Edits to a minibinder against a GH18 domain-containing protein

The target was a GH18 domain-containing protein from Bdelloidea, possibly a single domain of it.

Target sequence: MRIVCYYANWSLYRLPNTPILYPDAIHPSLCTHIHVAFALINPTTFKIEPSEKHDTHHTDIFGTPLYHRLLKLKQQKSSLKLLIAVGGWTAGSEAFNNILTNSTTRTTFIQRTKDFLHEWDFDGIDLV

Starting minibinder: SNYFIALYRDPADPSIWVLFLRSKITGLEIEIRYTDKELREAIKNGNFDLAKEYAVELAKEYDASN

Structure prediction before any mutation:
Amino acid sequence: MRIVCYYANWSLYRLPNTPILYPDAIHPSLCTHIHVAFALINPTTFKIEPSEKHDTHHTDIFGTPLYHRLLKLKQQKSSLKLLIAVGGWTAGSEAFNNILTNSTTRTTFIQRTKDFLHEWDFDGIDLV
Amino acid sequence: SNYFIALYRDPADPSIWVLFLRSKITGLEIEIRYTDKELREAIKNGNFDLAKEYAVELAKEYDASN
């Protein structure tokens, strides 16, 4: 059975003096899957790219990068699957469909997607 | 085949269709989401077939690198 929990990467933005909603607040026993929203597609290179600096970089305000926190949750529950959700360029968009129509750009995009999933240890992709 | 492929309504949002692929080799999952209008247009334009091909080709490349 699939129980999908969503985590928006802008959940880390808070008004001063309010608690940050980290993904650690998701109780891992409640979900079989976490979908992380959102990454974007670079329209020139067709790479999937993090949409926020704190996805992959330490910051004084947010601490450990989001993708590293998500990997830690997977270590706590080895059956948990992490999917990266890609927005703004996905199914139903003219840009996404134009990439797939051309065999060269389709092959490039497939390779870029595979590279991103391996680089950040995602178990899949969700094109929104 | 090496892949489980399905098209279903998202249980959390029934206005959304999900094209789903799971690799039986690695467990990789690919989801491509459509509204009703988007899915109908994609089927008519051949873009739904291209999306299925993308999912299969991505899974093949991913599985080969693991």

Nothing here was made or tested: all structures and binding effects are predictions.

Mutant 1. In the binder's second helix, Leu50 went to Glu and Glu61 to Asp. They had rested against the target's Leu100 and its Ile110 and Lys114, respectively. Computed binding went down sharply, so the starting design remained the parent sequence, the best so far. No reliable complex emerged. A charge beside Leu100 may have been costly, as may the shorter reach of Asp.

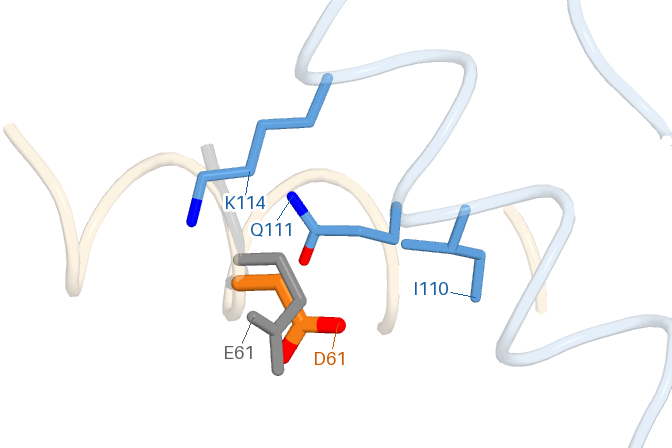
Glu61 to Asp near the target's Ile110, Gln111 and Lys114, with the old side chain gray, the new one orange and target residues blue. Dashes in these pictures mark polar contacts in a single prediction; some don't hold up in repeat predictions, and the text doesn't count them.

Mutant 2. The edits were Glu29 to Lys and Glu61 to Tyr. Glu29, on the binder's third strand, had formed salt bridges with the target's Arg2 and Lys81 and a hydrogen bond with its His33. This mutant was predicted to bind far worse and was dropped. Its placement was uncertain, but Lys would plausibly repel the positive residues that Glu had attracted.

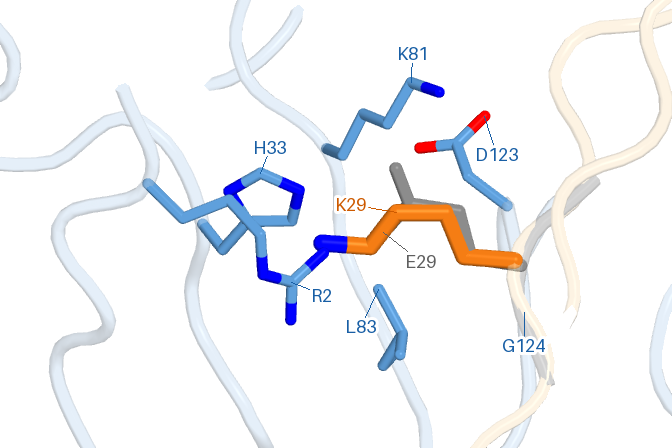
Glu29 to Lys, overlaid on the parent's pose, near the target's Arg2, His33 and Lys81.

Mutant 3. Both edits lay on that strand: Glu29 to Phe, facing the target's Arg2, and Ile32 to Thr, where Ile had touched the target's Ala91 and Leu127. A much weaker binder was expected, and the parent stayed. The model found no convincing arrangement, perhaps because the edits removed both charge pairing and nonpolar surface.

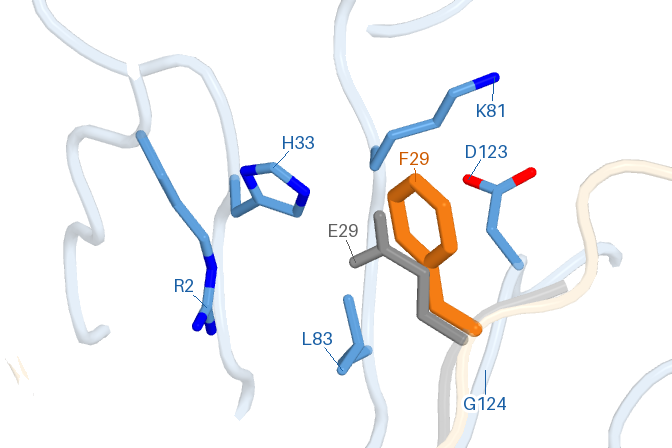
Glu29 to Phe beside the target's Arg2, His33 and Lys81.

Mutant 4. Leu28 went to Val and Leu58 to Phe. Leu28 had only grazed the target, while Leu58 sat against the target's helix at Ile110, Thr113 and Lys114. Computed binding went down, and neither edit was kept. Phe additionally reached the target's Leu117, but the binder's Tyr54 lost its hydrogen bond to Thr113. The larger ring may have disturbed the fit between the helices.

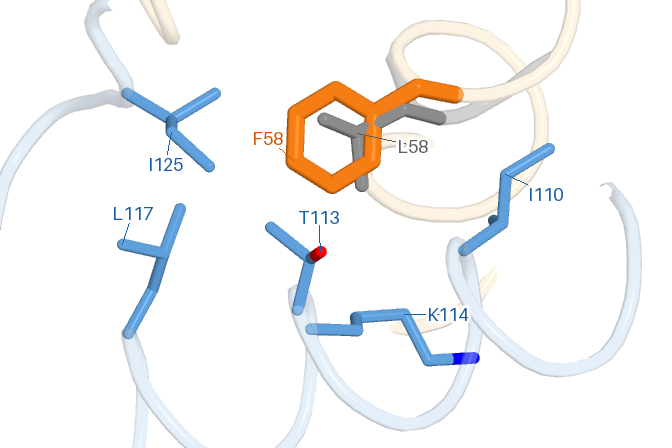
Leu58 to Phe among the target's Ile110, Thr113, Lys114 and Leu117.

Mutant 5. Glu29 to Leu replaced the partner of the target's Arg2 and Lys81, and Ala51 to Val enlarged a residue that just brushed the target's Leu100. The pair was predicted to bind much worse and was discarded. With no dependable structure, lost salt bridges and crowding by Val both remained possible causes.

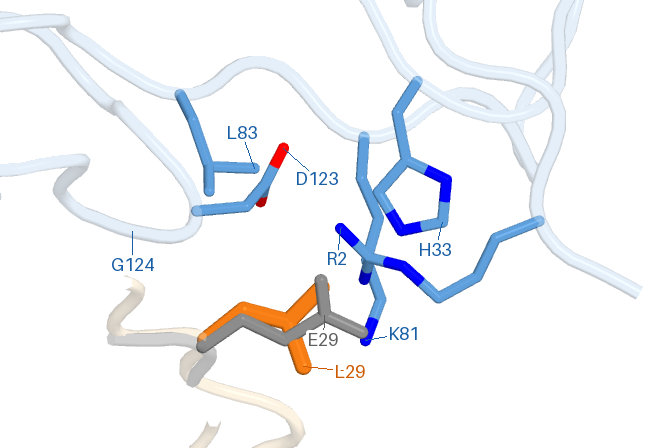
Glu29 to Leu, overlaid on the parent's pose, near the target's Arg2, His33 and Lys81.

Mutant 6. Glu38 went to Gln in the binder's first helix, and Asn47 to Leu in its second. They had touched the target's Gly92 and Asn97, respectively. This was expected to be a stronger binder, and it became the parent sequence. The new residues kept the same partners, so the contacts did not explain the gain. Shedding a charge or adding nonpolar surface might have helped.

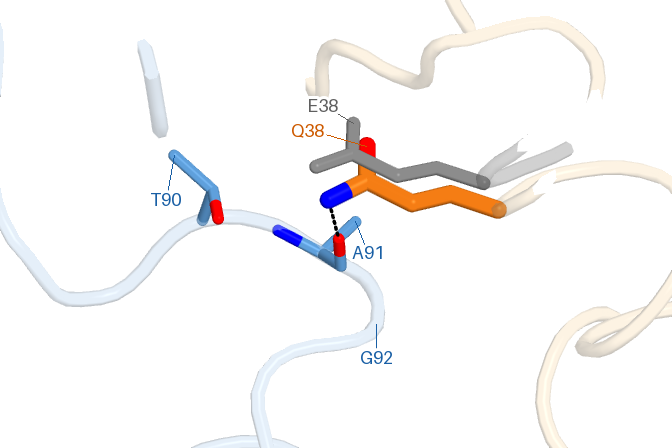
Glu38 to Gln beside the target's Thr90, Ala91 and Gly92.

Mutant 7. Glu29 to Leu, opposite the target's Arg2, His33 and Lys81, now came with Leu50 to Lys. In the new parent, Leu50 lay against the target's Leu100 and Thr101. Computed binding fell, and the edits were set aside. Leu29 kept the backbone hydrogen bonds to the target's Asp123 and Ile125 and touched its Leu83, while Lys50 retained only Leu100. The strand could thus pair without Glu29, though losing its salt bridges probably carried a cost.

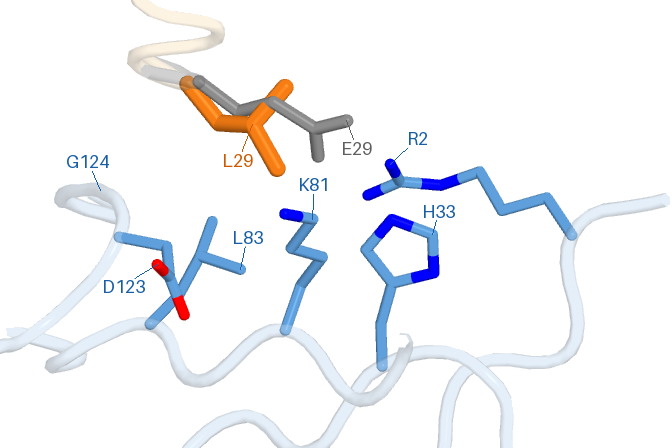
Glu29 to Leu near the target's Arg2, His33, Lys81 and Leu83.

Mutant 8. The edits were Tyr34 to Phe and Ser65 to Pro. Tyr34 had leaned on the target's Ala91, and Ser65 had hydrogen-bonded to its His118. Computed binding was essentially unchanged, so the parent was retained. Phe still met Ala91, while Pro made no lasting contact. Apparently neither hydroxyl group was essential.

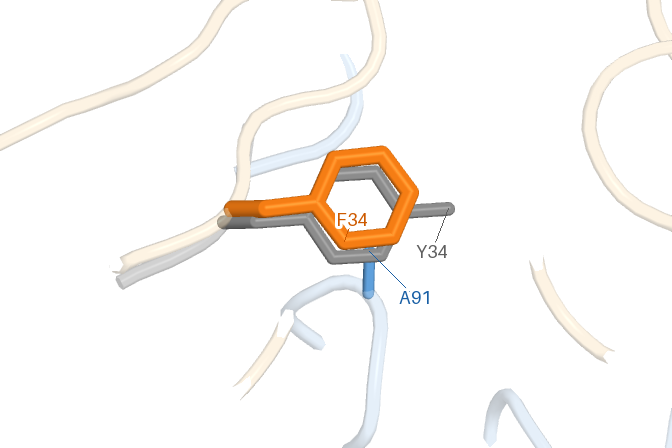
Tyr34 to Phe next to the target's Ala91.

Mutant 9. Leu50 to Val shortened the side chain on the target's Leu100 and Thr101. Alongside came Tyr54 to Glu, where Tyr had covered the target's Leu100, Phe109, Ile110 and Leu127 and hydrogen-bonded to Thr113. The mutant was predicted to bind far worse and was not kept. It had no trustworthy pose. Trading an aromatic ring for a charge in so hydrophobic a patch was a likely cause.

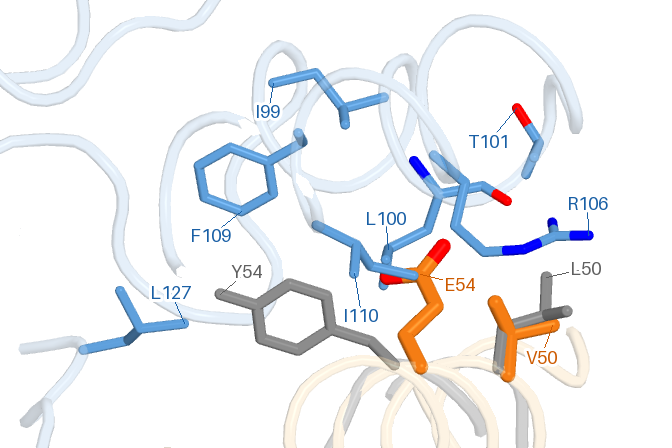
Tyr54 to Glu and Leu50 to Val, overlaid on the parent's pose, near the target's Leu100, Phe109, Ile110 and Leu127.

Mutant 10. Ile32 went to Trp and Leu47 to Gln. They had contacted the target's Leu127 and Asn97, respectively. A weaker binder was expected, leaving the parent in place. Trp reached further, to the target's Phe96 and Leu100, and Gln hydrogen-bonded to its Thr101. However, the binder's Arg33 lost its salt bridge to Asp126, and Tyr34 left Ala91. The bulky Trp may have displaced its strand neighbors.

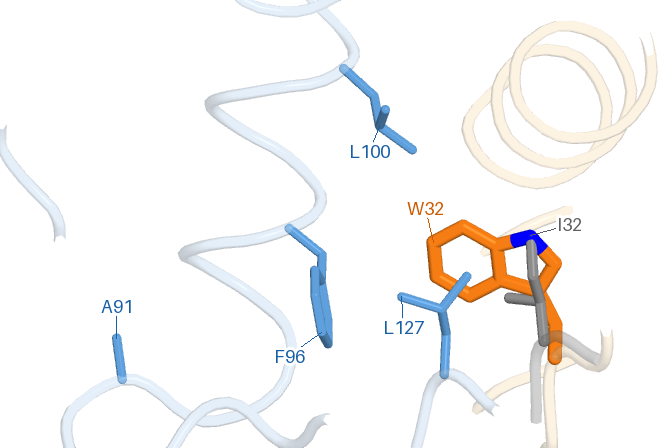
Ile32 to Trp among the target's Ala91, Phe96, Leu100 and Leu127.

Mutant 11. The third strand received Ile30 to Met and Arg33 to Val. Ile30 had rested on the target's Ile125, and Arg33 had lain along its Val128 and formed a salt bridge with its Asp126. Computed binding dropped steeply, and both edits were abandoned. The complex could not be modelled reliably. Val cannot pair with an acid, and flexible Met may have supported the strand less well.

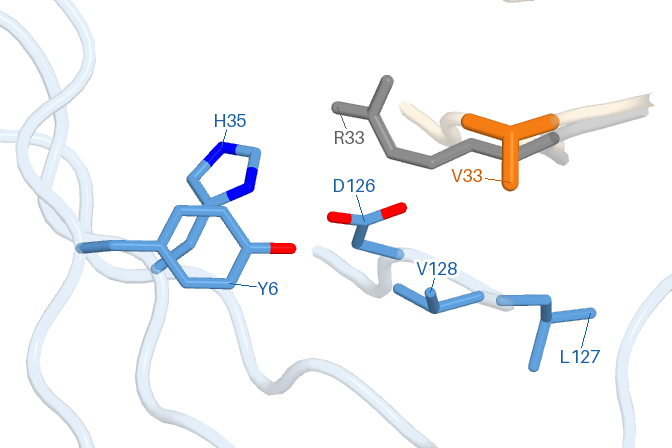
Arg33 to Val, overlaid on the parent's pose, near the target's Tyr6, Asp126 and Val128.

Mutant 12. Leu47 to Glu, beside the target's Asn97, was paired with Glu61 to Asp. In this parent, Glu61 touched the target's Ile110 and Lys114 and hydrogen-bonded to its Gln111. The mutant was predicted to bind worse and was passed over. Glu47 gained a hydrogen bond to Asn97, but Asp61 held only Ile110. Asp seemed too short, although losing the nonpolar Leu47 may also have mattered.

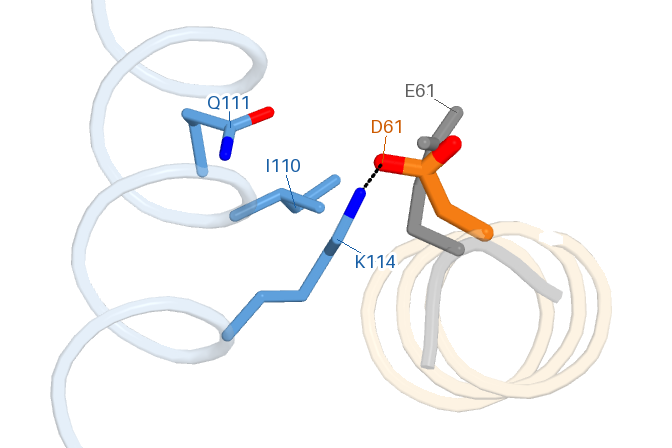
Glu61 to Asp beside the target's Ile110, Gln111 and Lys114.

Mutant 13. Arg33 went to Lys and Tyr62 to Thr. Arg33 had paired with the target's Asp126, and Tyr62 had covered its Leu117 and His118. This was expected to be a far weaker binder, so the parent stood. No clear binding arrangement appeared. Lys kept the charge without Arg's broad hydrogen-bonding group, and Thr offered much less surface than Tyr; either could have been responsible.

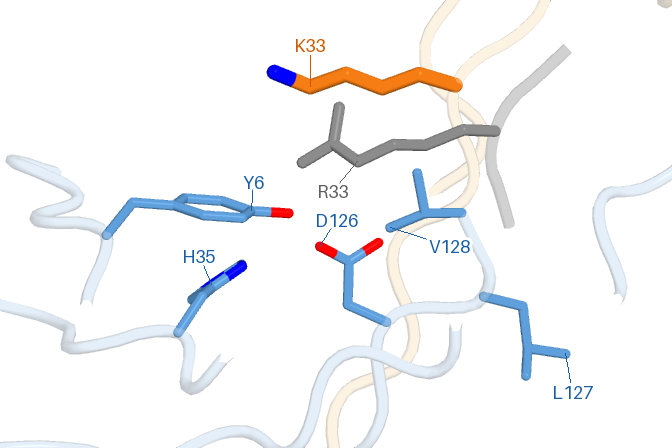
Arg33 to Lys, overlaid on the parent's pose, near the target's Tyr6, Asp126 and Val128.

Mutant 14. Glu29 to Lys, facing the target's Arg2 and Lys81, was combined with Tyr54 to Ile, in the patch around the target's Phe109 and Thr113. Computed binding went down a long way, and nothing was carried forward. The pose was unresolved. Charge repulsion was again plausible, and Ile, though hydrophobic, lacked Tyr's reach and hydroxyl.

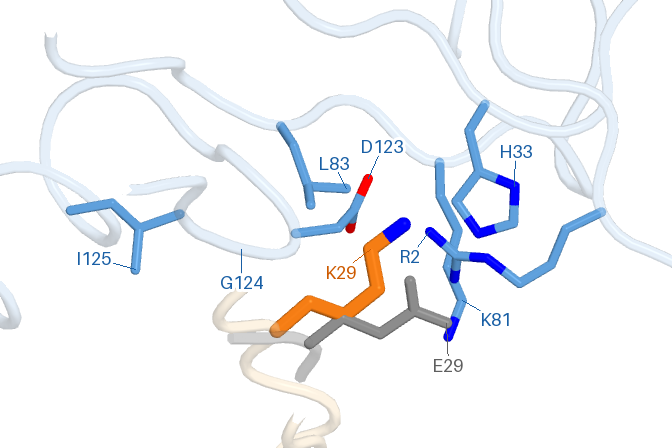
Glu29 to Lys, overlaid on the parent's pose, near the target's Arg2, His33 and Lys81.

Mutant 15. The edits were Glu29 to Tyr and Glu31 to Gln. Both acids had formed salt bridges with the target's Arg2, and Glu31 also sat near the like charge of its Asp126. The mutant was predicted to bind much worse and was rejected. No credible complex resulted, possibly because Arg2 had lost both acidic partners.

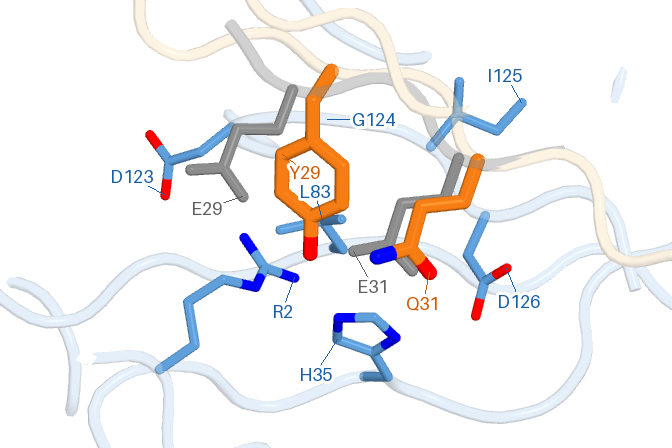
Glu29 to Tyr and Glu31 to Gln, overlaid on the parent's pose, near the target's Arg2, Leu83 and Asp126.

Mutant 16. Glu31 went to Tyr and Tyr62 to Trp. Glu31 had lain between the target's Arg2 and Asp126, and Tyr62 against its Leu117 and His118. Computed binding went up, and both edits were kept. Tyr31 hydrogen-bonded to Arg2, packed against the target's His35, Leu83 and Asp126, and preserved the backbone pairing. Trp62 extended to the target's Lys114, which also gained a salt bridge with the binder's Glu61. Relief of repulsion from Asp126 and broader aromatic packing may both have contributed.

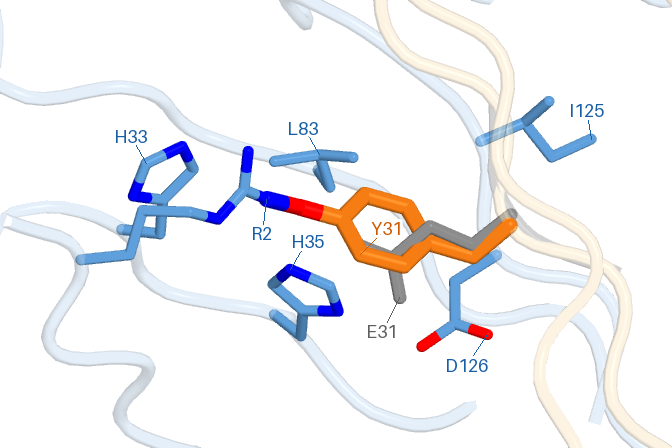
Glu31 to Tyr among the target's Arg2, His35, Leu83 and Asp126.

That last mutant was the best overall and was predicted to bind far better than the starting design, with a confidently modelled interface. It carried Glu31 to Tyr, Glu38 to Gln, Asn47 to Leu and Tyr62 to Trp.

Final sequence: SNYFIALYRDPADPSIWVLFLRSKITGLEIYIRYTDKQLREAIKNGLFDLAKEYAVELAKEWDASN

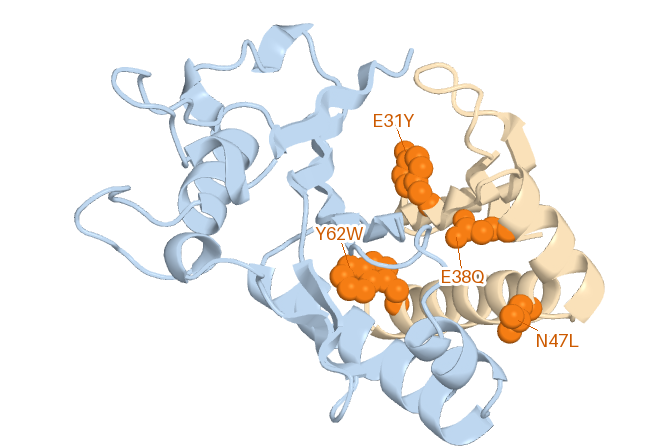
The final complex, with the target pale blue, the binder pale orange and the side chains that differ from the start as orange spheres.

Because edits came in pairs, individual preferences remained inferences. The predictions favored a binder strand whose backbone paired with the target's Asp123, Ile125 and Leu127. Along it, they favored Glu29 for the target's Arg2 and His33, an uncharged aromatic at 31, moderately sized hydrophobic residues at 30 and 32, and Arg33 for the target's Asp126.

On the binder's second helix, they favored Leu50, Tyr54 and Leu58 over the target's hydrophobic surface around Leu100, Phe109 and Ile110, then Glu61 reaching Lys114 and a large aromatic at 62 over Leu117 and His118. Gln38 and Leu47 were favored together, while the hydroxyls at 34 and 65 appeared dispensable. The predictions argued against replacing Glu29 or Arg33, putting charges at 50 or 54, shrinking 54, 61 or 62, and adding bulky rings at 32 or 58, even where those rings touched more of the target.